The target is the nucleotide exchange factor GrpE from the Bacillus cereus group, possibly a single domain of it: FDNFERAMQVEATDEQTKSLLQGMEMVHRQLLEALTKEGVEVIGAVGKQFDPNEHQAIMQVEDSEFESNAVVEEFQKGYKLKDRVIRPSMVKVNQ

The starting antibody Fv, with its heavy chain (HC) and light chain (LC) each numbered sequentially: VH: QVQLQESGPGLVEPSGTLSLTCAVSGGSMEDAAINTWVRQTPGTGLEWIGEIDQKESTNYNPSLKSRVTISVDKSKNQFSLKLSSVIAADTAAYYCARMEIGFGLEGYWGQGTLVTVSS VL: DIQMTQSPSSLSASVGDRVSITCRASQNIHRNLNWYQQKPGKAPKLLINAASTLQSGVPSRVSGSGSGTDFTLTISSLQSEDFATYYCQQYNFKNKTFGQGTKVEIK

Predicted structure:
């Protein structure tokens, strides 16, 4: 799923590439709609307190502008279905 | 096919500065990743030295923190280690490693380079 | 600082044996644990992330389990390529501490 988002960040420079990106955008939208219809939600990360059930901290920082144990950056989106975590968000957490 | 390659002098004089570079190919230093230096001796095993991410935020091993600098050169697609005021105990195999955040976490390691601290 | 203690320090086993290596953290690290394999003269190789998630290309006979402070790496039927040293590493804290290693040798 994250690969669609990465692929769509490519700037198009010719008509074949533009047509491919348009098709990928449509598939991405349809996939998001289907997942949302089935109850899949994006796990919120930045600005929340770190929750080890929903977040996987892969790096830590000390930043006085954030509260202790706050999520300060999201490296990768997480997803859940009806309170079941399918994949945790990969995050940077303030100490 | 991410590949990492350490380079730098294999011999450093006591009180000098150990300086290593890790060249990254098949990946970009601008992409989300955790870039790490690790060292190893038979007596100490694997020792984490520190890390730097794509935003150049760093964390260092507290026992080394006063002597360690890890940095990124995005134009050369490299990250580096400097360890100042070296002593014999700093003799080790030094590895660079990179944890890419792609389909999941994907870990890559260089082959390692031996650095000897000796006059 | 957090301490990571592996058990045993070494073991001898035969091809086909089931082996288990434990890693104990001195503090709760949730599931923030990696397992690495290292063969002589080679860099470590990441086998397992987040206590139980196998990396691409790692055979299914390798598995990880545990959470909190107690973790286990299991090889269900040891093969000749599995003779190596294994390390756990926690990444719950800023200092990413390794265990001391477990050497798996041919009996």
């Amino acid at each position: 799923f994250d690969n669609f988002e990465r692929a769509m960040q490519v700037e198009a420079t010719d008509e074949q590439t533009k047509s491919l990106l348009q098709g990928m955008e449509m598939v991405h939208r349809q996939l998001l709609e289907a997942l949302t219809k089935e109850g899949v939600e994006v796990i919120g990360a930045v600005g929340k307190q770190f929750d080890p059930n929903e977040h996987q901290a892969i790096m830590q920082v000390e930043d006085s502008e954030f509260e202790s144990n706050a999520v300060v950056e999201e490296f990768q989106k997480g997803y859940k279905l009806k309170d079941r975590v399918i994949r945790p968000s990969m995050v940077k957490v303030n100490q | 096919q991410v590949q990492l390659q350490e380079s730098g002098p294999g011999l450093v004089e006591p009180s000098g500065t150990l300086s290593l570079t890790c060249a990254v190919s098949g990946g970009s230093m601008e992409d989300a990743a955790i870039n790490t230096w690790v060292r190893q001796t038979p007596g100490t095993g694997l020792e984490w030295i520190g890390e730097i991410d794509q935003k150049e935020s760093t964390n260092y091993n507290p026992s080394l923190k006063s002597r360690v600098t890890i940095s990124v050169d995005k134009s050369k697609n490299q990250f580096s280690l400097k360890l100042s005021s070296v002593i014999a105990a700093d003799t080790a195999a030094y590895y660079c490693a990179r944890m890419e955040i792609g389909f999941g976490l994907e870990g890559y390691w260089g082959q390692g380079t031996l650095v000897t601290v000796s006059s | 600082d957090i301490q990571m203690t592996q058990s045993p320090s070494s073991l001898s086993a035969s091809v086909g044996d089931r082996v288990s290596i434990t890693c104990r953290a001195s503090q709760n690290i949730h599931r923030n644990l990696n397992w690495y394999q290292q063969k002589p003269g080679k860099a470590p190789k990441l086998l397992i992330n987040a206590a139980s998630t196998l990396q691409s290309g790692v055979p299914s006979r390798v598995s990880g389990s545990g959470s909190g402070t107690d973790f286990t790496l299991t090889i269900s039927s040891l093969q000749s390529e599995d003779f190596a040293t294994y390390y756990c590493q926690q990444y719950n804290f800023k200092n990413k501490t390794f265990g001391q290693g477990t050497k798996v040798e041919i009996k």

All structures and effects of sequence changes here are computed predictions, not measurements.

Here HC D53F, in CDR-H2, is examined. Predicted binding is greatly diminished by it. HC Asp53 lies against target Met59 and forms a salt bridge with target Lys92, despite the like charge of target Glu73 nearby. The variant has no reliable pose, but a bulky, uncharged ring probably fits poorly where a short acid pairs with lysine. Asp53 stays.

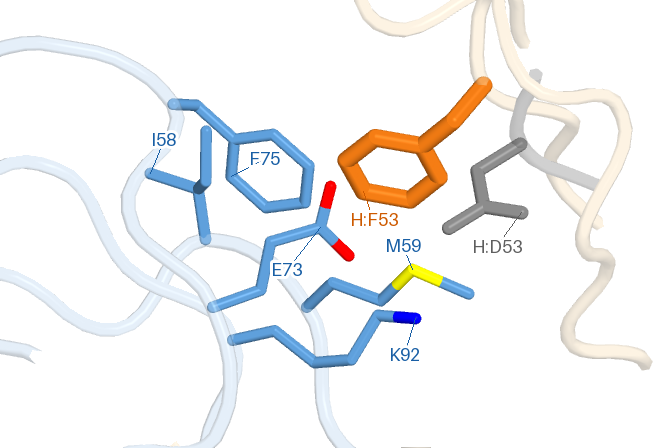
HC D53F near target Met59, Glu73 and Lys92, with the old side chain gray, the new one orange and target residues blue. The close-ups each come from a single predicted structure, whose polar contacts are dashed; the text follows the consensus of the predictions, so the two can differ.

On the matter of HC N59S, in CDR-H2, predicted binding improves. Serine keeps asparagine's hydrogen bond to the backbone of target Gln60, and HC Ser57 gains one to target Lys92. LC Lys96 trades its bond with target Gln60 for one to the backbone of target Ile58, while LC Lys94 stops resting on Gln60. The shorter side chain may let the neighboring loops settle better. This variant becomes the parent sequence.

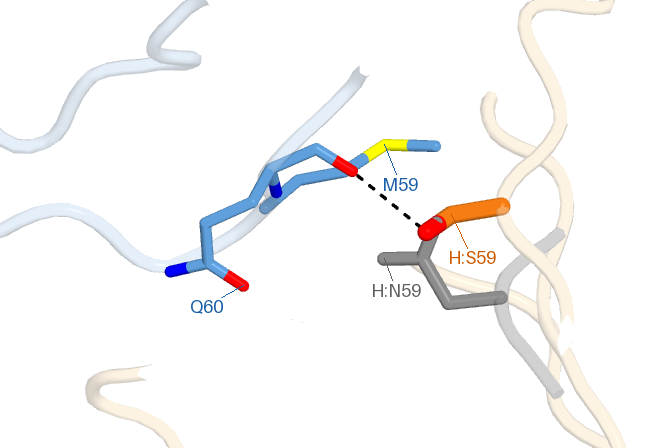
HC N59S beside target Met59 and Gln60.

My read on HC S59K + HC F103W + LC H30D is a large loss in predicted affinity. In the parent sequence, HC Ser59 bonds to the backbone of target Gln60, the backbone of HC Phe103 bonds to target Gln76, and LC His30 rests on target Pro52. No dependable pose emerges. Crowding by the larger side chains or a charge beside proline could be responsible, and all three edits are dropped.

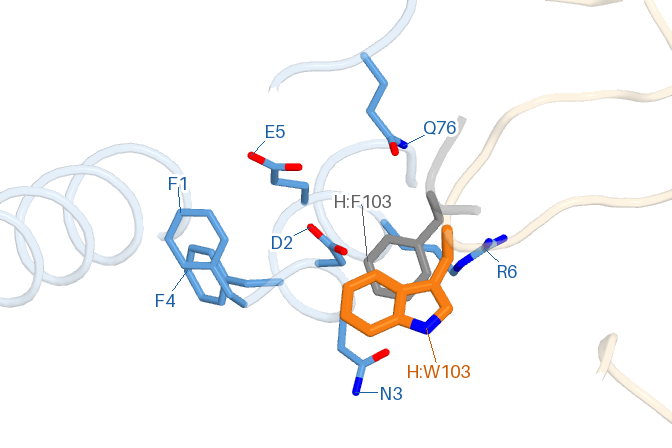
HC F103W near target Asn3, Arg6 and Gln76, with the variant laid onto the earlier design's pose.

With HC G104I, in CDR-H3, the modelled interaction is essentially undisturbed. Glycine only grazes target Gln76, and isoleucine finds no lasting contact. The loop seems to accept a branched side chain without putting it to use, so the parent sequence stands.

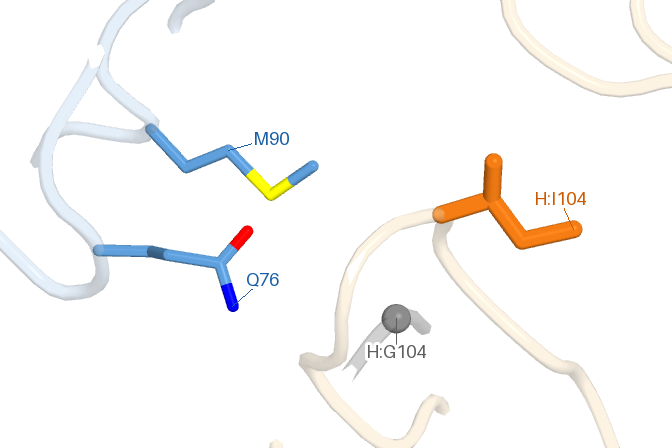
HC G104I near target Gln76 and Met90.

There is reason to expect that HC F103Y makes binding neither stronger nor weaker. The CDR-H3 backbone hydrogen bond to target Gln76 gives way to faint contact with target Asn3 and Gln76. The added hydroxyl finds no steady partner, and the edit is not kept.

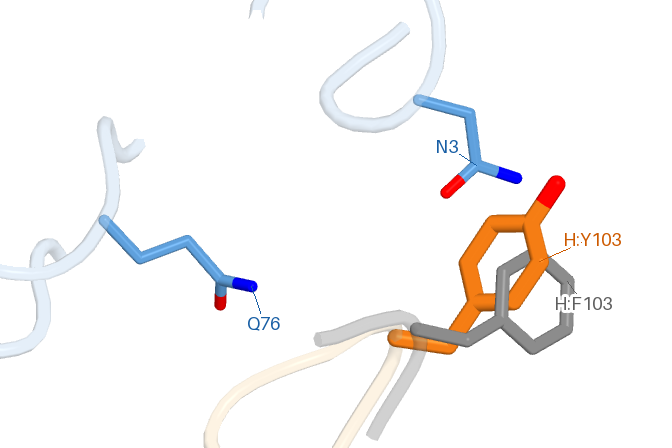
HC F103Y near target Asn3 and Gln76, with the old binder laid onto the new pose.

Next comes HC F103L; relative to the parent sequence, predicted binding persists about unchanged. Leucine also loses the backbone bond and merely brushes target Asn3, Gln76 and Arg87. Together with the tyrosine variant, this suggests that neither that bond nor an aromatic ring is essential here. Phe103 remains.

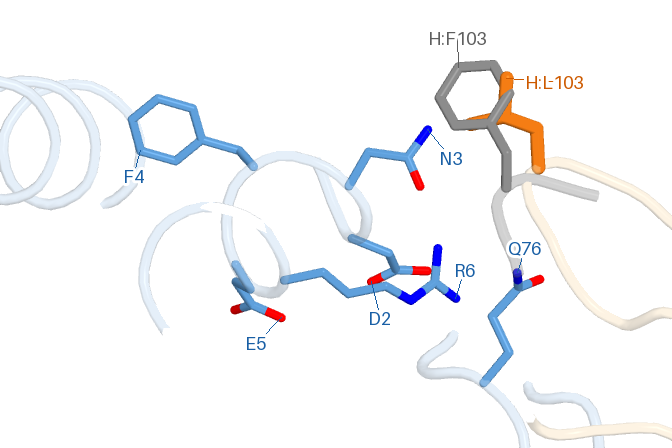
HC F103L near target Asn3, Arg6 and Gln76.

Here HC I101G + HC F103T + LC F93N is examined. Computed binding is sharply diminished, and the antibody cannot be placed with confidence. In the parent sequence, HC Ile101 covers target Ile58 and Phe75, HC Phe103 bonds through its backbone to target Gln76, and LC Phe93 skims target Gln60 and Gln95. Stripping the isoleucine from a hydrophobic patch is a plausible cause, though it is not tested alone. The variant is set aside.

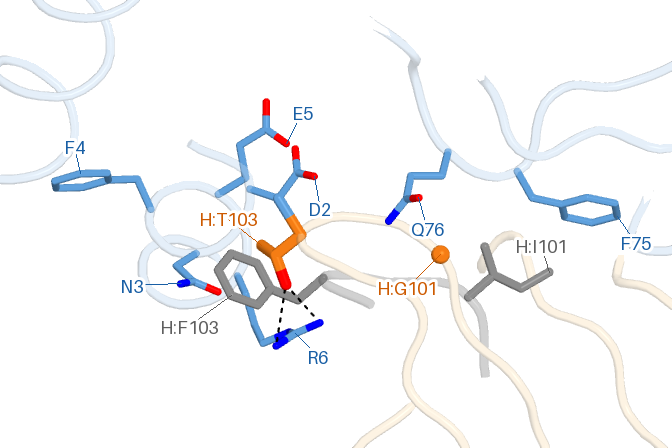
HC I101G + HC F103T near target Arg6, Phe75 and Gln76.

On the matter of HC Q54K + HC F103G + LC A50V, predicted binding suffers badly. HC Gln54 hydrogen bonds to target Glu73, whereas lysine makes no stable contact despite its complementary charge. The backbone bond at HC 103 moves from target Gln76 to Asn3. LC Val50 sits more fully against target Gln56 than alanine does, and LC Lys94 gains a backbone bond to target Gln60.

However, HC Ile101 and LC Tyr91 both come off target Ile58, and HC Ile34 leaves target Phe75. The new contacts apparently cannot repay this lost hydrophobic packing. No single edit can be blamed, and none is kept.

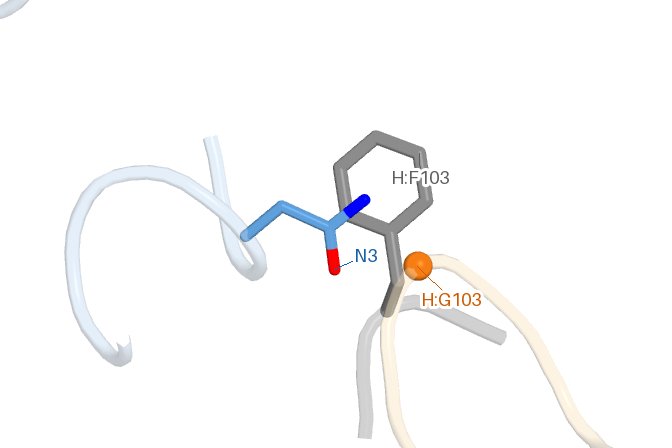
HC F103G near target Asn3, with the old binder laid onto the new pose.

My read on HC S59D + HC L105S + LC N92Y is a steep drop in predicted affinity. HC Asp59 lies against target Met59 and Gln60 and bonds to target Gln95, but lacks serine's bond to the Gln60 backbone. HC Ser105 only grazes target Gln76 and Met90, where leucine packs against the methionine. LC 92 goes from brushing target Gln60 to resting on target Phe50 and Pro52.

Elsewhere, HC Ile34 reaches target Ile58, while LC Tyr91 loses both its packing there and its backbone bond to target Gln60. Contacts gained at the edge seem a poor exchange for central ones, although the edits cannot be separated. The parent sequence stands.

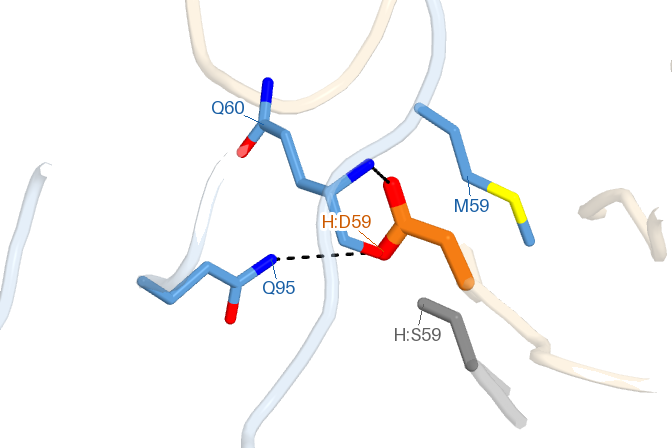
HC S59D beside target Met59, Gln60 and Gln95.

Due to HC E51Y, in CDR-H2, the modelled interaction is severely undermined. Glutamate lies against target Met59, and with tyrosine no credible pose is found. A ring might seem a good partner for methionine, but this spot may lack room for it, or the acid may help shape the binding site. Glu51 stays.

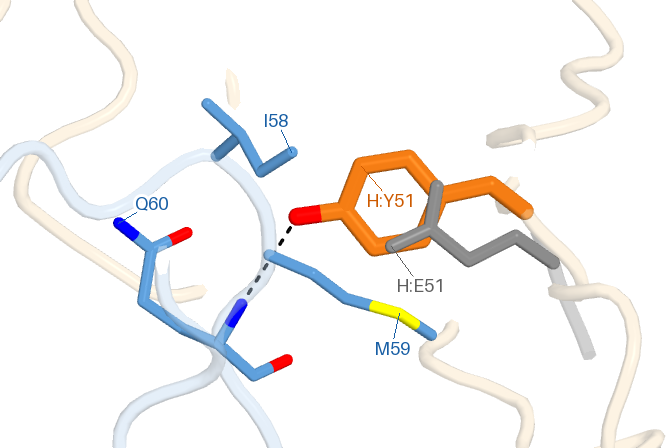
HC E51Y near target Ile58, Met59 and Gln60.

There is reason to expect that HC S57Q leaves binding about as strong as before. Glutamine preserves serine's hydrogen bond to target Lys92 and adds packing against that lysine and target Val61. Either polar side chain seems adequate in this part of CDR-H2, and the extra contact brings no clear benefit, so serine is retained.

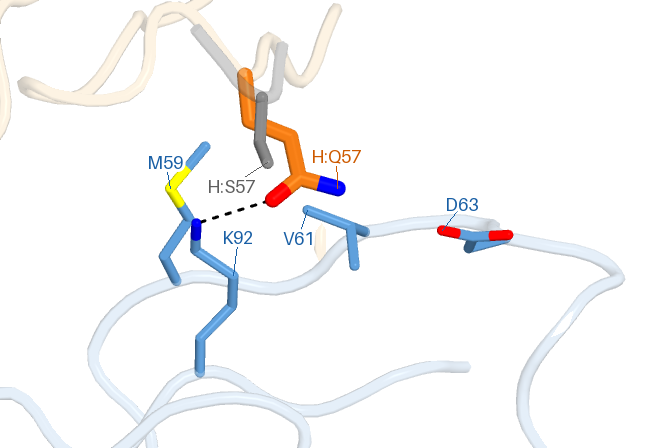
HC S57Q near target Val61 and Lys92.

Next comes HC S59G; relative to the parent sequence, predicted binding deteriorates. Glycine gives up the hydrogen bond to the backbone of target Gln60 and only skims target Met59. Smallness alone therefore seems insufficient: serine probably does well because it is both compact and able to donate that bond. Ser59 stays.

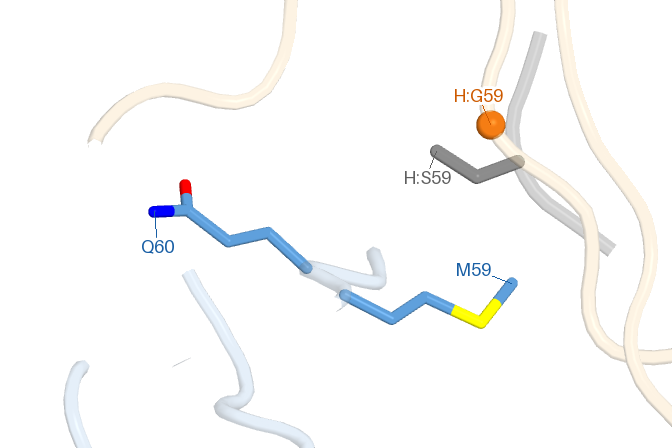
HC S59G beside target Met59 and Gln60.

Here HC G104I + LC N32S + LC K94I is examined. Predicted binding is enhanced by it. In CDR-L3, LC Lys94 forms a salt bridge with target Glu62, whereas isoleucine lies along target Gln60, Val61 and Glu62. LC Asn92 also gains a backbone hydrogen bond to target Gln95. In CDR-L1, LC Ser32 keeps asparagine's faint touch on target Ala57 but not on Gln56, and HC Ile104 again has no lasting contact.

Since HC G104I alone changes little, the LC edits are the likelier source. Broader packing may outweigh the lost salt bridge, but neither LC edit is isolated. All three edits enter the parent sequence.

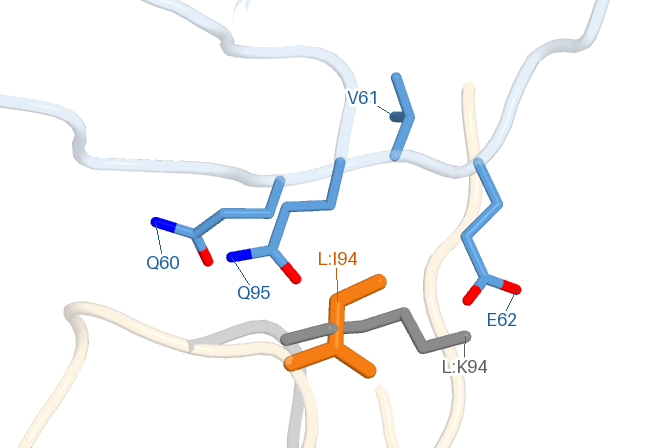
LC K94I near target Gln60, Val61, Glu62 and Gln95.

On the matter of HC G102S, in CDR-H3, predicted binding is largely unaffected. Both residues hydrogen bond to target Gln76 through their backbone, so the contact has no evident need for a side chain. Glycine is retained.

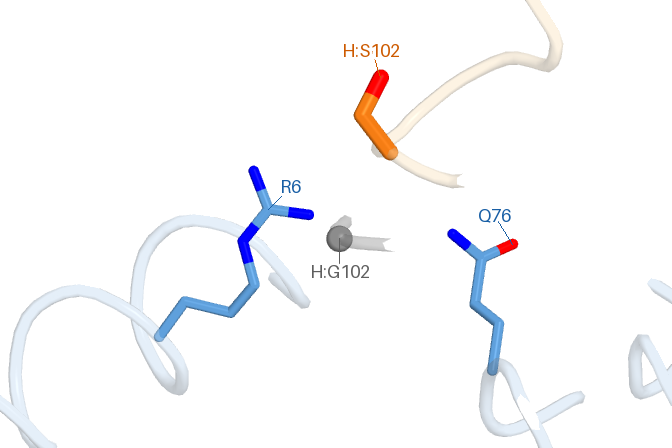
HC G102S near target Arg6 and Gln76.

My read on HC A32T, in CDR-H1, is probably no real difference in predicted affinity. Alanine has no stable contact, while threonine reaches target Phe75, and HC Phe103 comes to rest on target Asn3. Yet HC Ile34 shifts from target Met59 and Phe75 to Ile58. Packing appears to be redistributed with little net gain, and the edit is not kept.

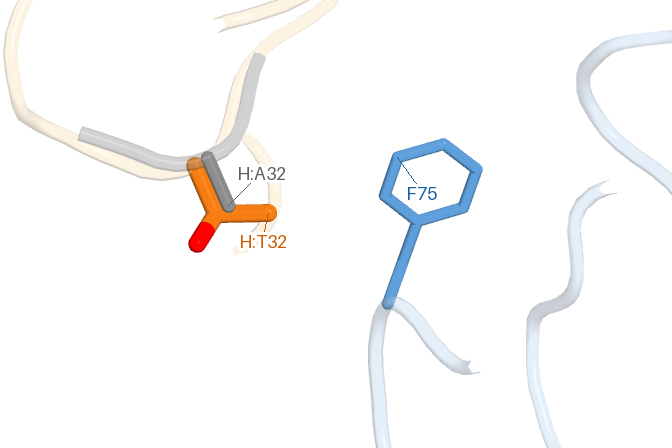
HC A32T beside target Phe75.

With LC F93S, in CDR-L3, the modelled interaction is much the same. Serine, like phenylalanine, only brushes target Gln60 and Gln95, suggesting that the ring contributes little. The parent sequence stands.

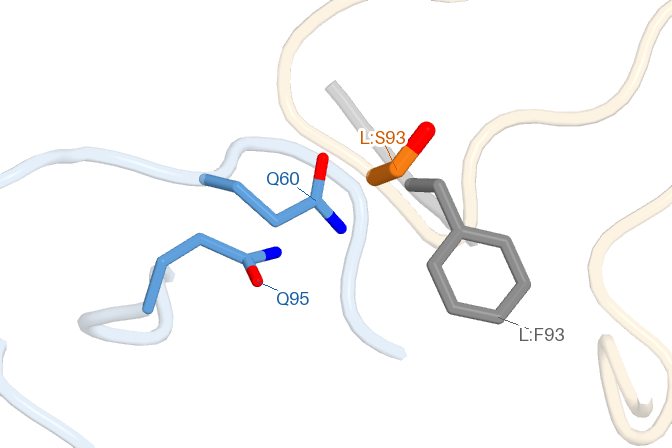
LC F93S near target Gln60 and Gln95.

The best design carries HC N59S + HC G104I + LC N32S + LC K94I. It is predicted to bind far better than the starting antibody, with a moderately confident interface.

Its sequence is: VH: QVQLQESGPGLVEPSGTLSLTCAVSGGSMEDAAINTWVRQTPGTGLEWIGEIDQKESTSYNPSLKSRVTISVDKSKNQFSLKLSSVIAADTAAYYCARMEIGFILEGYWGQGTLVTVSS VL: DIQMTQSPSSLSASVGDRVSITCRASQNIHRSLNWYQQKPGKAPKLLINAASTLQSGVPSRVSGSGSGTDFTLTISSLQSEDFATYYCQQYNFINKTFGQGTKVEIK

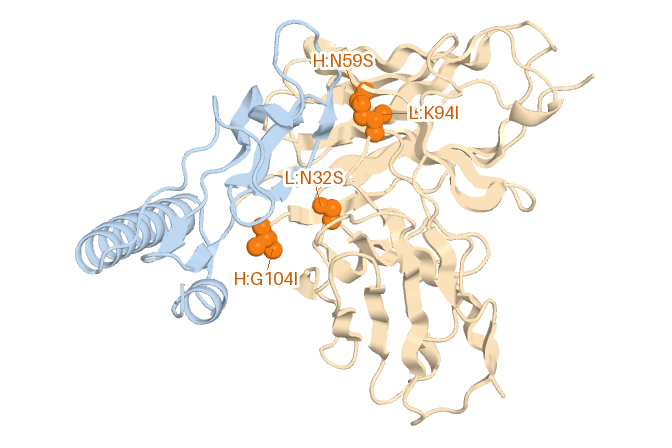
The whole final complex, with the target pale blue, the binder pale orange and side chains that differ from the start as orange spheres.

The predictions favor a binder that covers the target's hydrophobic Ile58, Met59, Phe75 and Met90. Nonpolar side chains at HC Ile34, Ile101 and Leu105 do this alongside LC Tyr91, which also hydrogen bonds to target Gln56 and Gln60. LC His30 rests on target Pro52. Variants that strip this packing fare poorly, though each carries several edits.

In CDR-H2, the predictions favor keeping Glu51 against target Met59, the short acid Asp53 and a polar residue at 57 facing target Lys92, and Lys55 paired with target Glu73. HC 59 does best with a small hydrogen bond donor for the backbone of target Gln60. Isoleucine at LC 94 accompanies a gain and lies along target Gln60 to Glu62, while HC framework Lys65 forms a salt bridge with that glutamate in the final model.

HC 32, 102, 103 and 104 and LC 93 tolerate the single edits tried but gain nothing clear from them. The predictions argue against aromatic rings at HC 51 or 53, glycine at HC 59, and trading central packing for contacts at the rim.